Designing a minibinder for a polymerase nucleotidyl transferase domain-containing protein

The target was a polymerase nucleotidyl transferase domain-containing protein from Alphaproteobacteria.

Target sequence: MTSRLAPVLDELRRAAPDLQRRGIVHAGVFGSVARGDERPDSDIDIVIEYDVERIGDILDLVTVADAIGGMVRRRLPGSRVDVADACMLRPPVRAAVQRDAVYAF

Starting binder: MKFYIFKGLSEEDTVIANLVVNSVKLTQPDASKEEIAEIAMKKLTYYLDDETIEKFKKSFLEN

Binding was never measured, and every structure and outcome described here came from a computational prediction.

The first design changed the binder's Ile16 to Tyr, Leu26 to Arg and Tyr47 to Pro. In helix 1, Ile16 had touched target Met88, and Leu26 target Leu59. Tyr47, in helix 2, had rested on the target's Met88 and Leu89 and hydrogen-bonded to its Asp85 backbone. The combination was computed to be highly unfavorable. No reliable binding position emerged. Proline may have disturbed the helix, although no single replacement could be blamed.

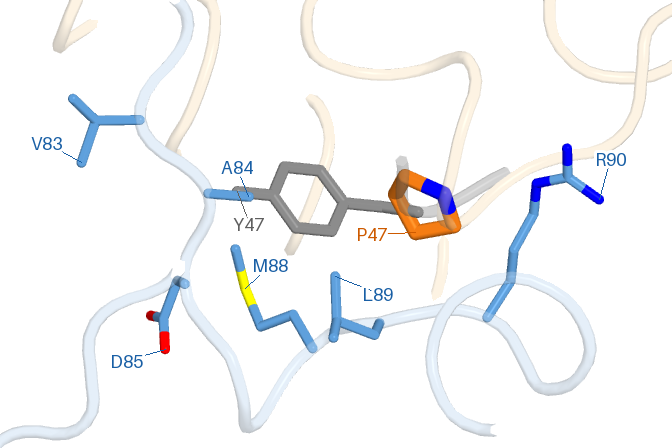
Tyr47 to Pro, overlaid on the baseline pose near target Asp85, Met88 and Leu89, with the old side chain gray, the new orange and the target blue. Dashes in these pictures mark polar contacts in a single prediction; the description keeps to bonds found in a majority of the models.

Next came Tyr46 to Lys, in helix 2. The tyrosine had lain against target Phe30, Asp82 and Ala84, with hydrogen bonds to Asp45 and Asp82 and a backbone bond to Arg90. The modelled interaction got much weaker, and the binder's placement became uncertain. In this setting, a positive charge apparently could not make up for the lost ring.

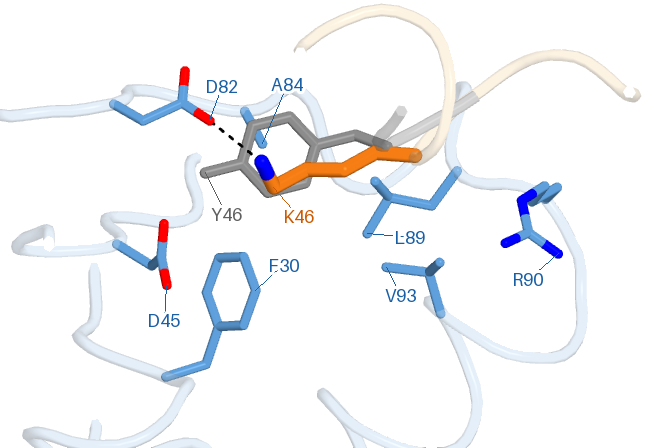
Tyr46 to Lys beside target Phe30, Asp45 and Asp82.

Leu48 to Phe altered a binder loop residue that only grazed target Arg90. This design was expected to be a far weaker binder. It had no dependable pose, a result that so slight a contact did not explain.

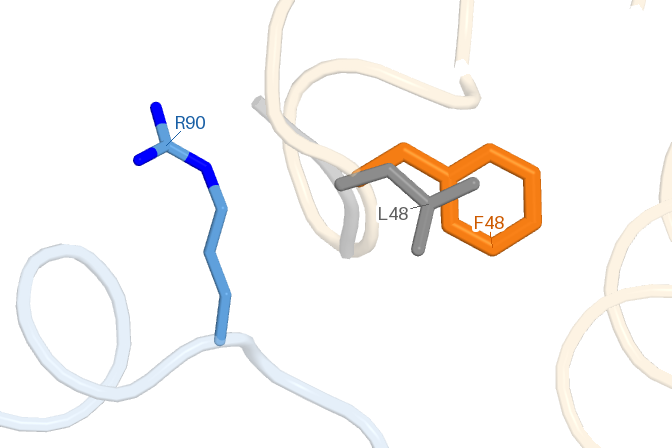
Leu48 to Phe near target Arg90.

Still on the starting sequence, another design combined Val15 to Lys, Ser23 to Gln and Tyr46 to Lys. In helix 1, Val15 had lacked a steady partner and Ser23 had touched target Val62, while Tyr46 had held the target's Asp45 and Asp82. The modelled interaction got much stronger, and this became the baseline.

The binder shifted on the target. Lys46 formed salt bridges with both aspartates, lay against target Phe30 and Val93, and kept the backbone bond to Arg90. Gln23 touched target Ala65 and hydrogen-bonded to the Val83 backbone, and Lys15 reached target Ile58. The binder's Met1 and Phe3 settled onto the target's Ile58, Leu59 and Val62 patch, while binder Thr27 drew away from target Asp66. Since Lys46 alone had been unfavorable, its fit probably depended on the accompanying changes and the new pose.

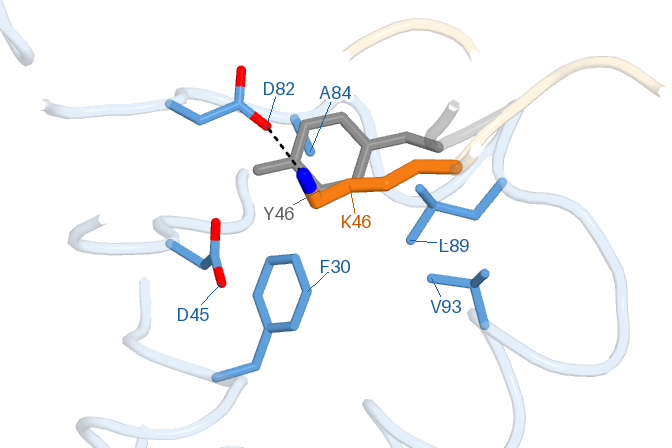
Tyr46 to Lys among target Phe30, Asp45, Asp82 and Val93.

Lys43 to Asn replaced a helix 2 residue that formed a salt bridge with target Asp82. The modelled interaction was essentially unchanged, and the baseline stayed. Asparagine still touched Asp82 and hydrogen-bonded to it, suggesting that a neutral polar partner sufficed.

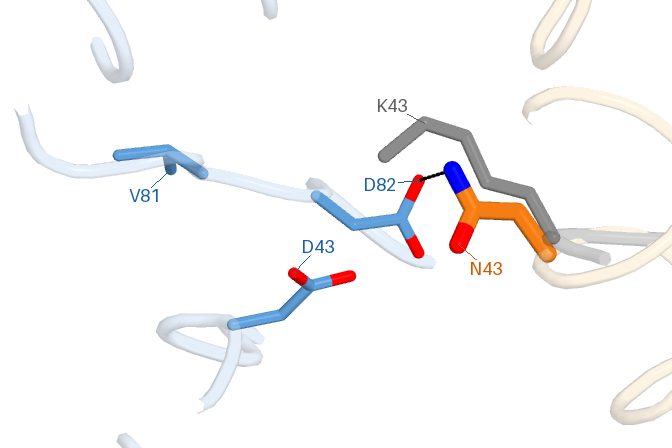
Lys43 to Asn beside target Val81 and Asp82.

Tyr47 to Lys exchanged the binder ring that covered target Ala84, Met88 and Leu89 and bonded to the Asp85 backbone. The replacement was computed to be strongly unfavorable, leaving no well-defined complex. A flexible, charged chain was presumably a poor substitute for a broad ring on this nonpolar surface.

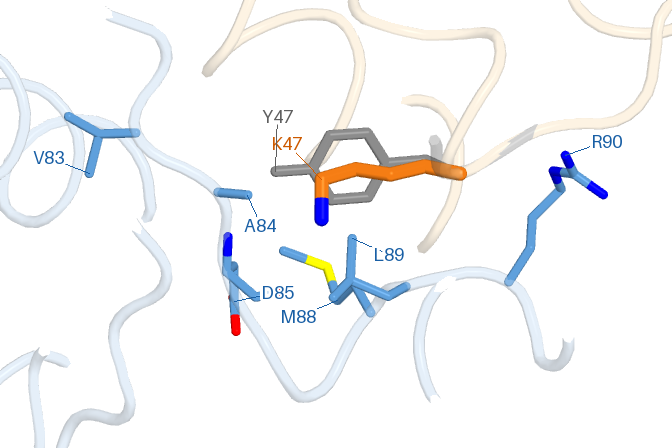
Tyr47 to Lys, overlaid on the baseline pose near target Ala84, Met88 and Leu89.

The following design changed Phe3 to Val, Asn22 to Asp and Tyr47 to Gln. Phe3, in a loop, had touched target Ile58, Asn22 in helix 1 had touched target Val62, and Tyr47 had occupied its site by target Met88. A much weaker binder was expected. Its position could not be settled. Losing two aromatic rings was a plausible cause, but the replacements were not separated.

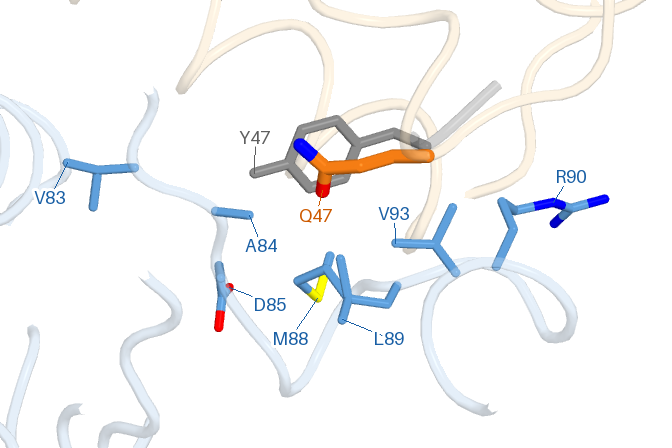
Tyr47 to Gln near target Asp85, Met88 and Leu89.

Leu19 to Trp, Asn22 to Tyr and Gln23 to Trp came together in helix 1. Leu19 had contacted target Ile58, Leu61 and Val62, Asn22 had shared Val62, and Gln23 had engaged target Ala65 and the Val83 backbone. The modelled interaction got far weaker. Trp19 lay against target Leu61, Val62, Ala65 and Met88, and Tyr22 against target Ile58, but Trp23 only skimmed the surface, without the hydrogen bond. Binder Met1 also lost its contacts. Despite some gains elsewhere, three large rings may have been too much to fit.

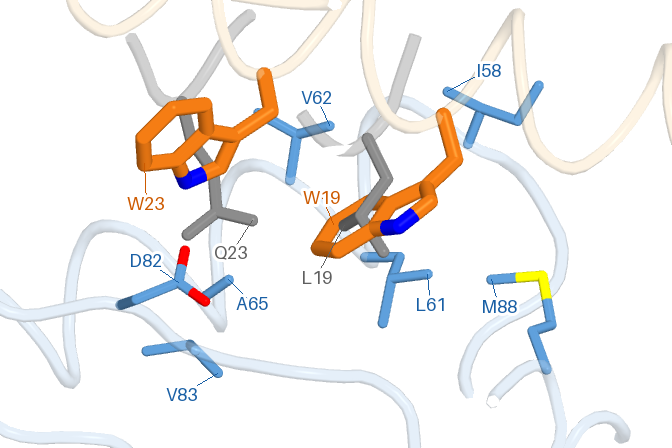
Leu19 to Trp and Gln23 to Trp facing target Leu61, Val62, Ala65 and Val83.

Glu11 to Lys reversed a charge in helix 1, where the glutamate had no lasting contact with the target. This was computed to be favorable and was carried forward. The lysine found no steady partner either, so contacts did not explain the gain, though longer-range electrostatics might have contributed.

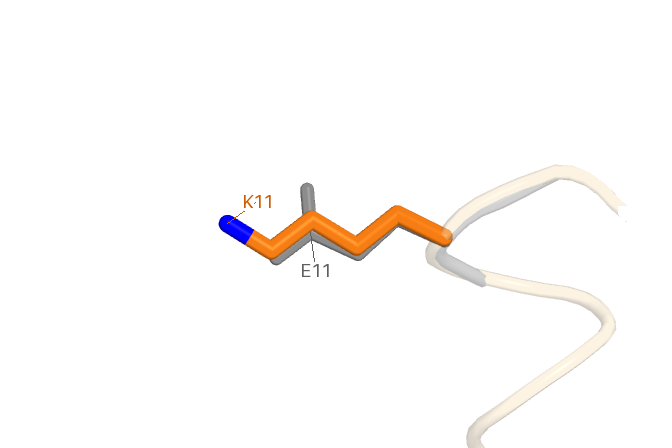
Glu11 to Lys, with no target residue close enough to draw.

Thr27 to Asp changed a helix 1 residue that brushed target Asp66 and Arg73. The design was expected to be a weaker binder and was set aside. Asp27 made a salt bridge with Arg73, but binder Lys43 stopped packing against target Asp82. Repulsion from Asp66, or the cost of stripping water from a charge, may have outweighed the new bridge.

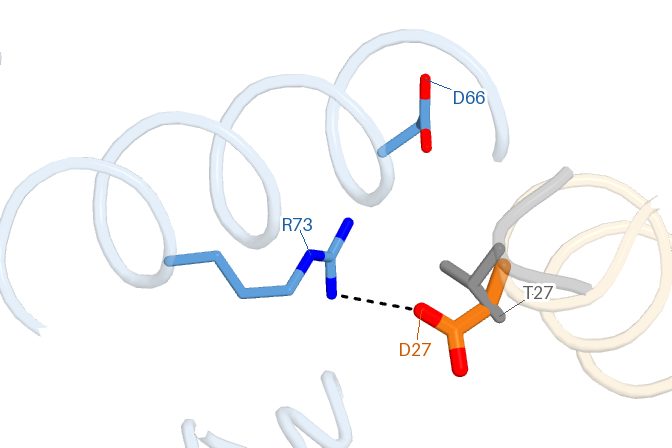
Thr27 to Asp near target Asp66 and Arg73.

Asn18 to Asp, also in helix 1, replaced a side chain in light contact with target Ile58 and Val62. Here the modelled interaction got much weaker. With no trustworthy pose, there were no new contacts to explain why.

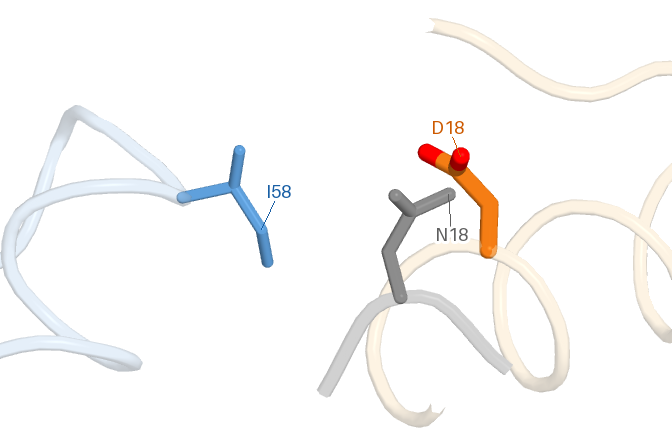
Asn18 to Asp beside target Ile58.

Asn18 to Gln kept the neutral amide at that same lightly touching position and lengthened it by one carbon. It too was computed to be highly unfavorable, again without a clear pose. Charge could not account for both results, so perhaps asparagine's particular size and hydrogen bonding mattered.

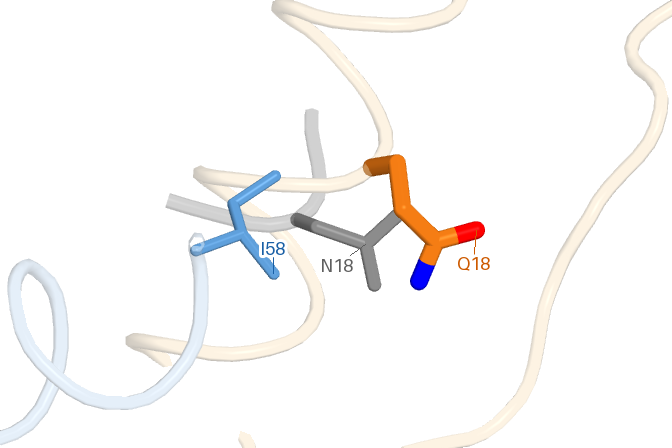
Asn18 to Gln beside target Ile58.

Leu19 to Phe enlarged the helix 1 residue lying on target Ile58, Leu61 and Val62. The result was expected to be a stronger binder and became the baseline. Phe19 kept those partners and added target Ala65, Ala84, Asp85 and Met88. Elsewhere, binder Lys15 again rested on target Ile58, while binder Lys43 lost its packing on target Asp82 but retained the salt bridge. The ring seemed to fill a largely hydrophobic hollow more completely than leucine had.

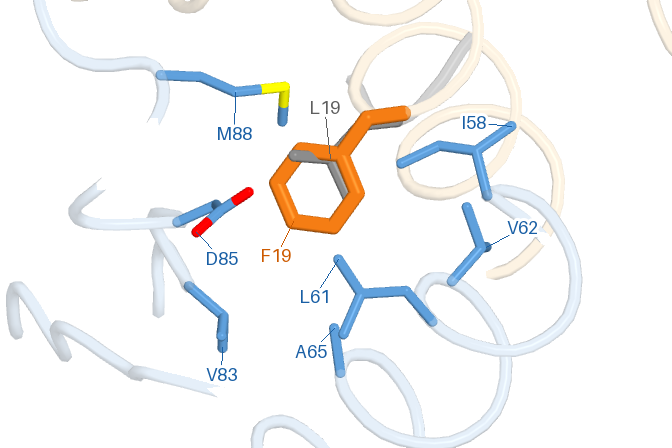
Leu19 to Phe among target Ile58, Leu61, Val62, Ala65 and Met88.

Lys15 to Leu removed the charge from a helix 1 residue resting on target Ile58. The effect was computed to be roughly neutral, so lysine stayed. Leucine touched the same residue, suggesting that this contact relied on the hydrocarbon part of lysine.

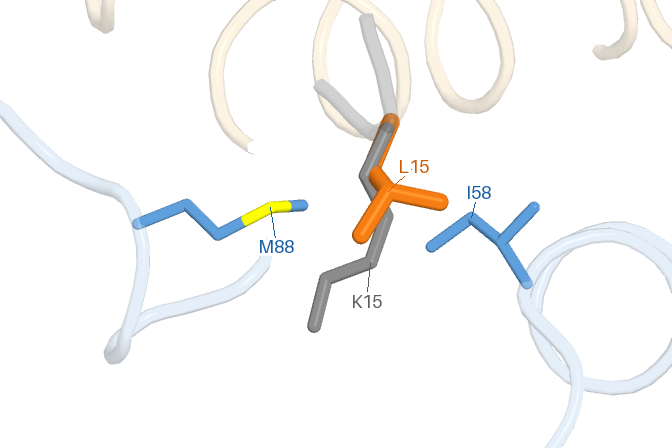
Lys15 to Leu near target Ile58 and Met88.

Another design joined Met1 to Tyr, Asn22 to Met and Tyr47 to Asp. The binder's terminal Met1 and its Asn22 had both touched target Leu59 and Val62, and Tyr47 had covered target Ala84, Met88 and Leu89. Together they were computed to be very unfavorable. No convincing pose remained, as in every design that replaced Tyr47, although the other replacements may have contributed.

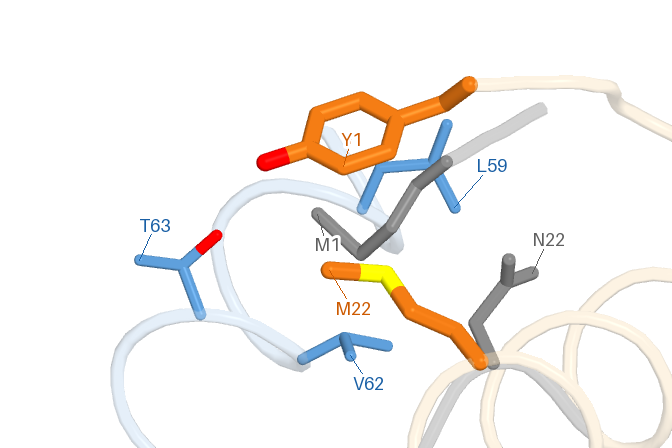
Met1 to Tyr and Asn22 to Met, overlaid on the baseline pose near target Leu59, Val62 and Thr63.

Lys15 to Glu, Phe19 to Arg and Gln23 to Glu were then combined in helix 1. Lys15 had touched target Ile58, Phe19 had filled the hollow, and Gln23 had bonded to the target's Val83 backbone. The modelled interaction got far weaker. Arg19 touched target Ile58 and Met88 and formed a salt bridge with Asp85, but Glu15 had no steady partner, and Glu23 merely rested on target Val62. Binder residues Phe3, Asn22 and Lys46 lost contacts too. The bridge probably could not repay the lost packing and hydrogen bond.

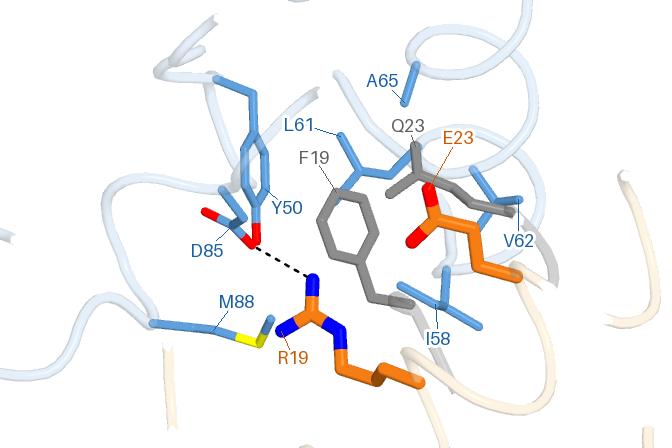
Phe19 to Arg and Gln23 to Glu near target Ile58, Val62, Asp85 and Met88.

The best design overall carried Glu11 to Lys, Val15 to Lys, Leu19 to Phe, Ser23 to Gln and Tyr46 to Lys. Its interface was predicted with confidence, and it was expected to be a much stronger binder than the starting design.

Final sequence: MKFYIFKGLSKEDTKIANFVVNQVKLTQPDASKEEIAEIAMKKLTKYLDDETIEKFKKSFLEN

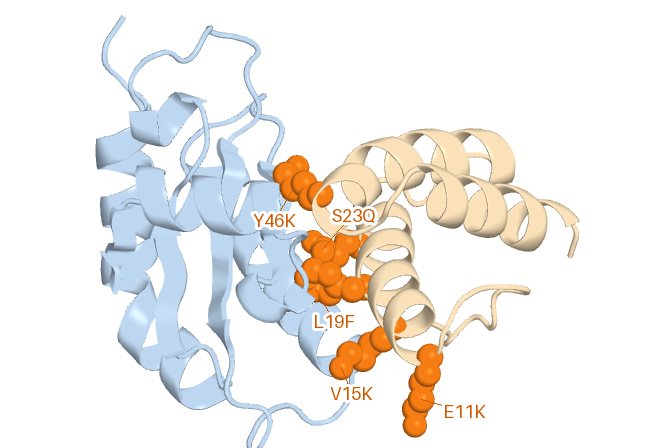
The final complex, with the target pale blue, the binder pale orange and the side chains that differ from the start as orange spheres.

The predictions favored a binder with two aromatic anchors: Phe19 between the target's Ile58 to Ala65 stretch and its Met88, and Tyr47 on target Ala84, Met88 and Leu89, bonded to the Asp85 backbone. Around them, the binder's Met1, Phe3, Ile16 and either lysine or leucine at position 15 supplied nonpolar contact. The favored polar arrangement, which arrived in a single combined design, placed Gln23 on the target's Val83 backbone and Lys46 by target Asp45 and Asp82. The binder's backbone at positions 45 and 46 held target Arg90, position 43 accepted lysine or asparagine, and lysine was preferred to glutamate at position 11.

The predictions argued against replacing the binder's Tyr47 or Asn18, putting phenylalanine at 48 or aspartate at 27, and introducing Lys46 on its own. They also disfavored loading the contact face of helix 1 with several bulky or charged residues at once, even when a new salt bridge appeared.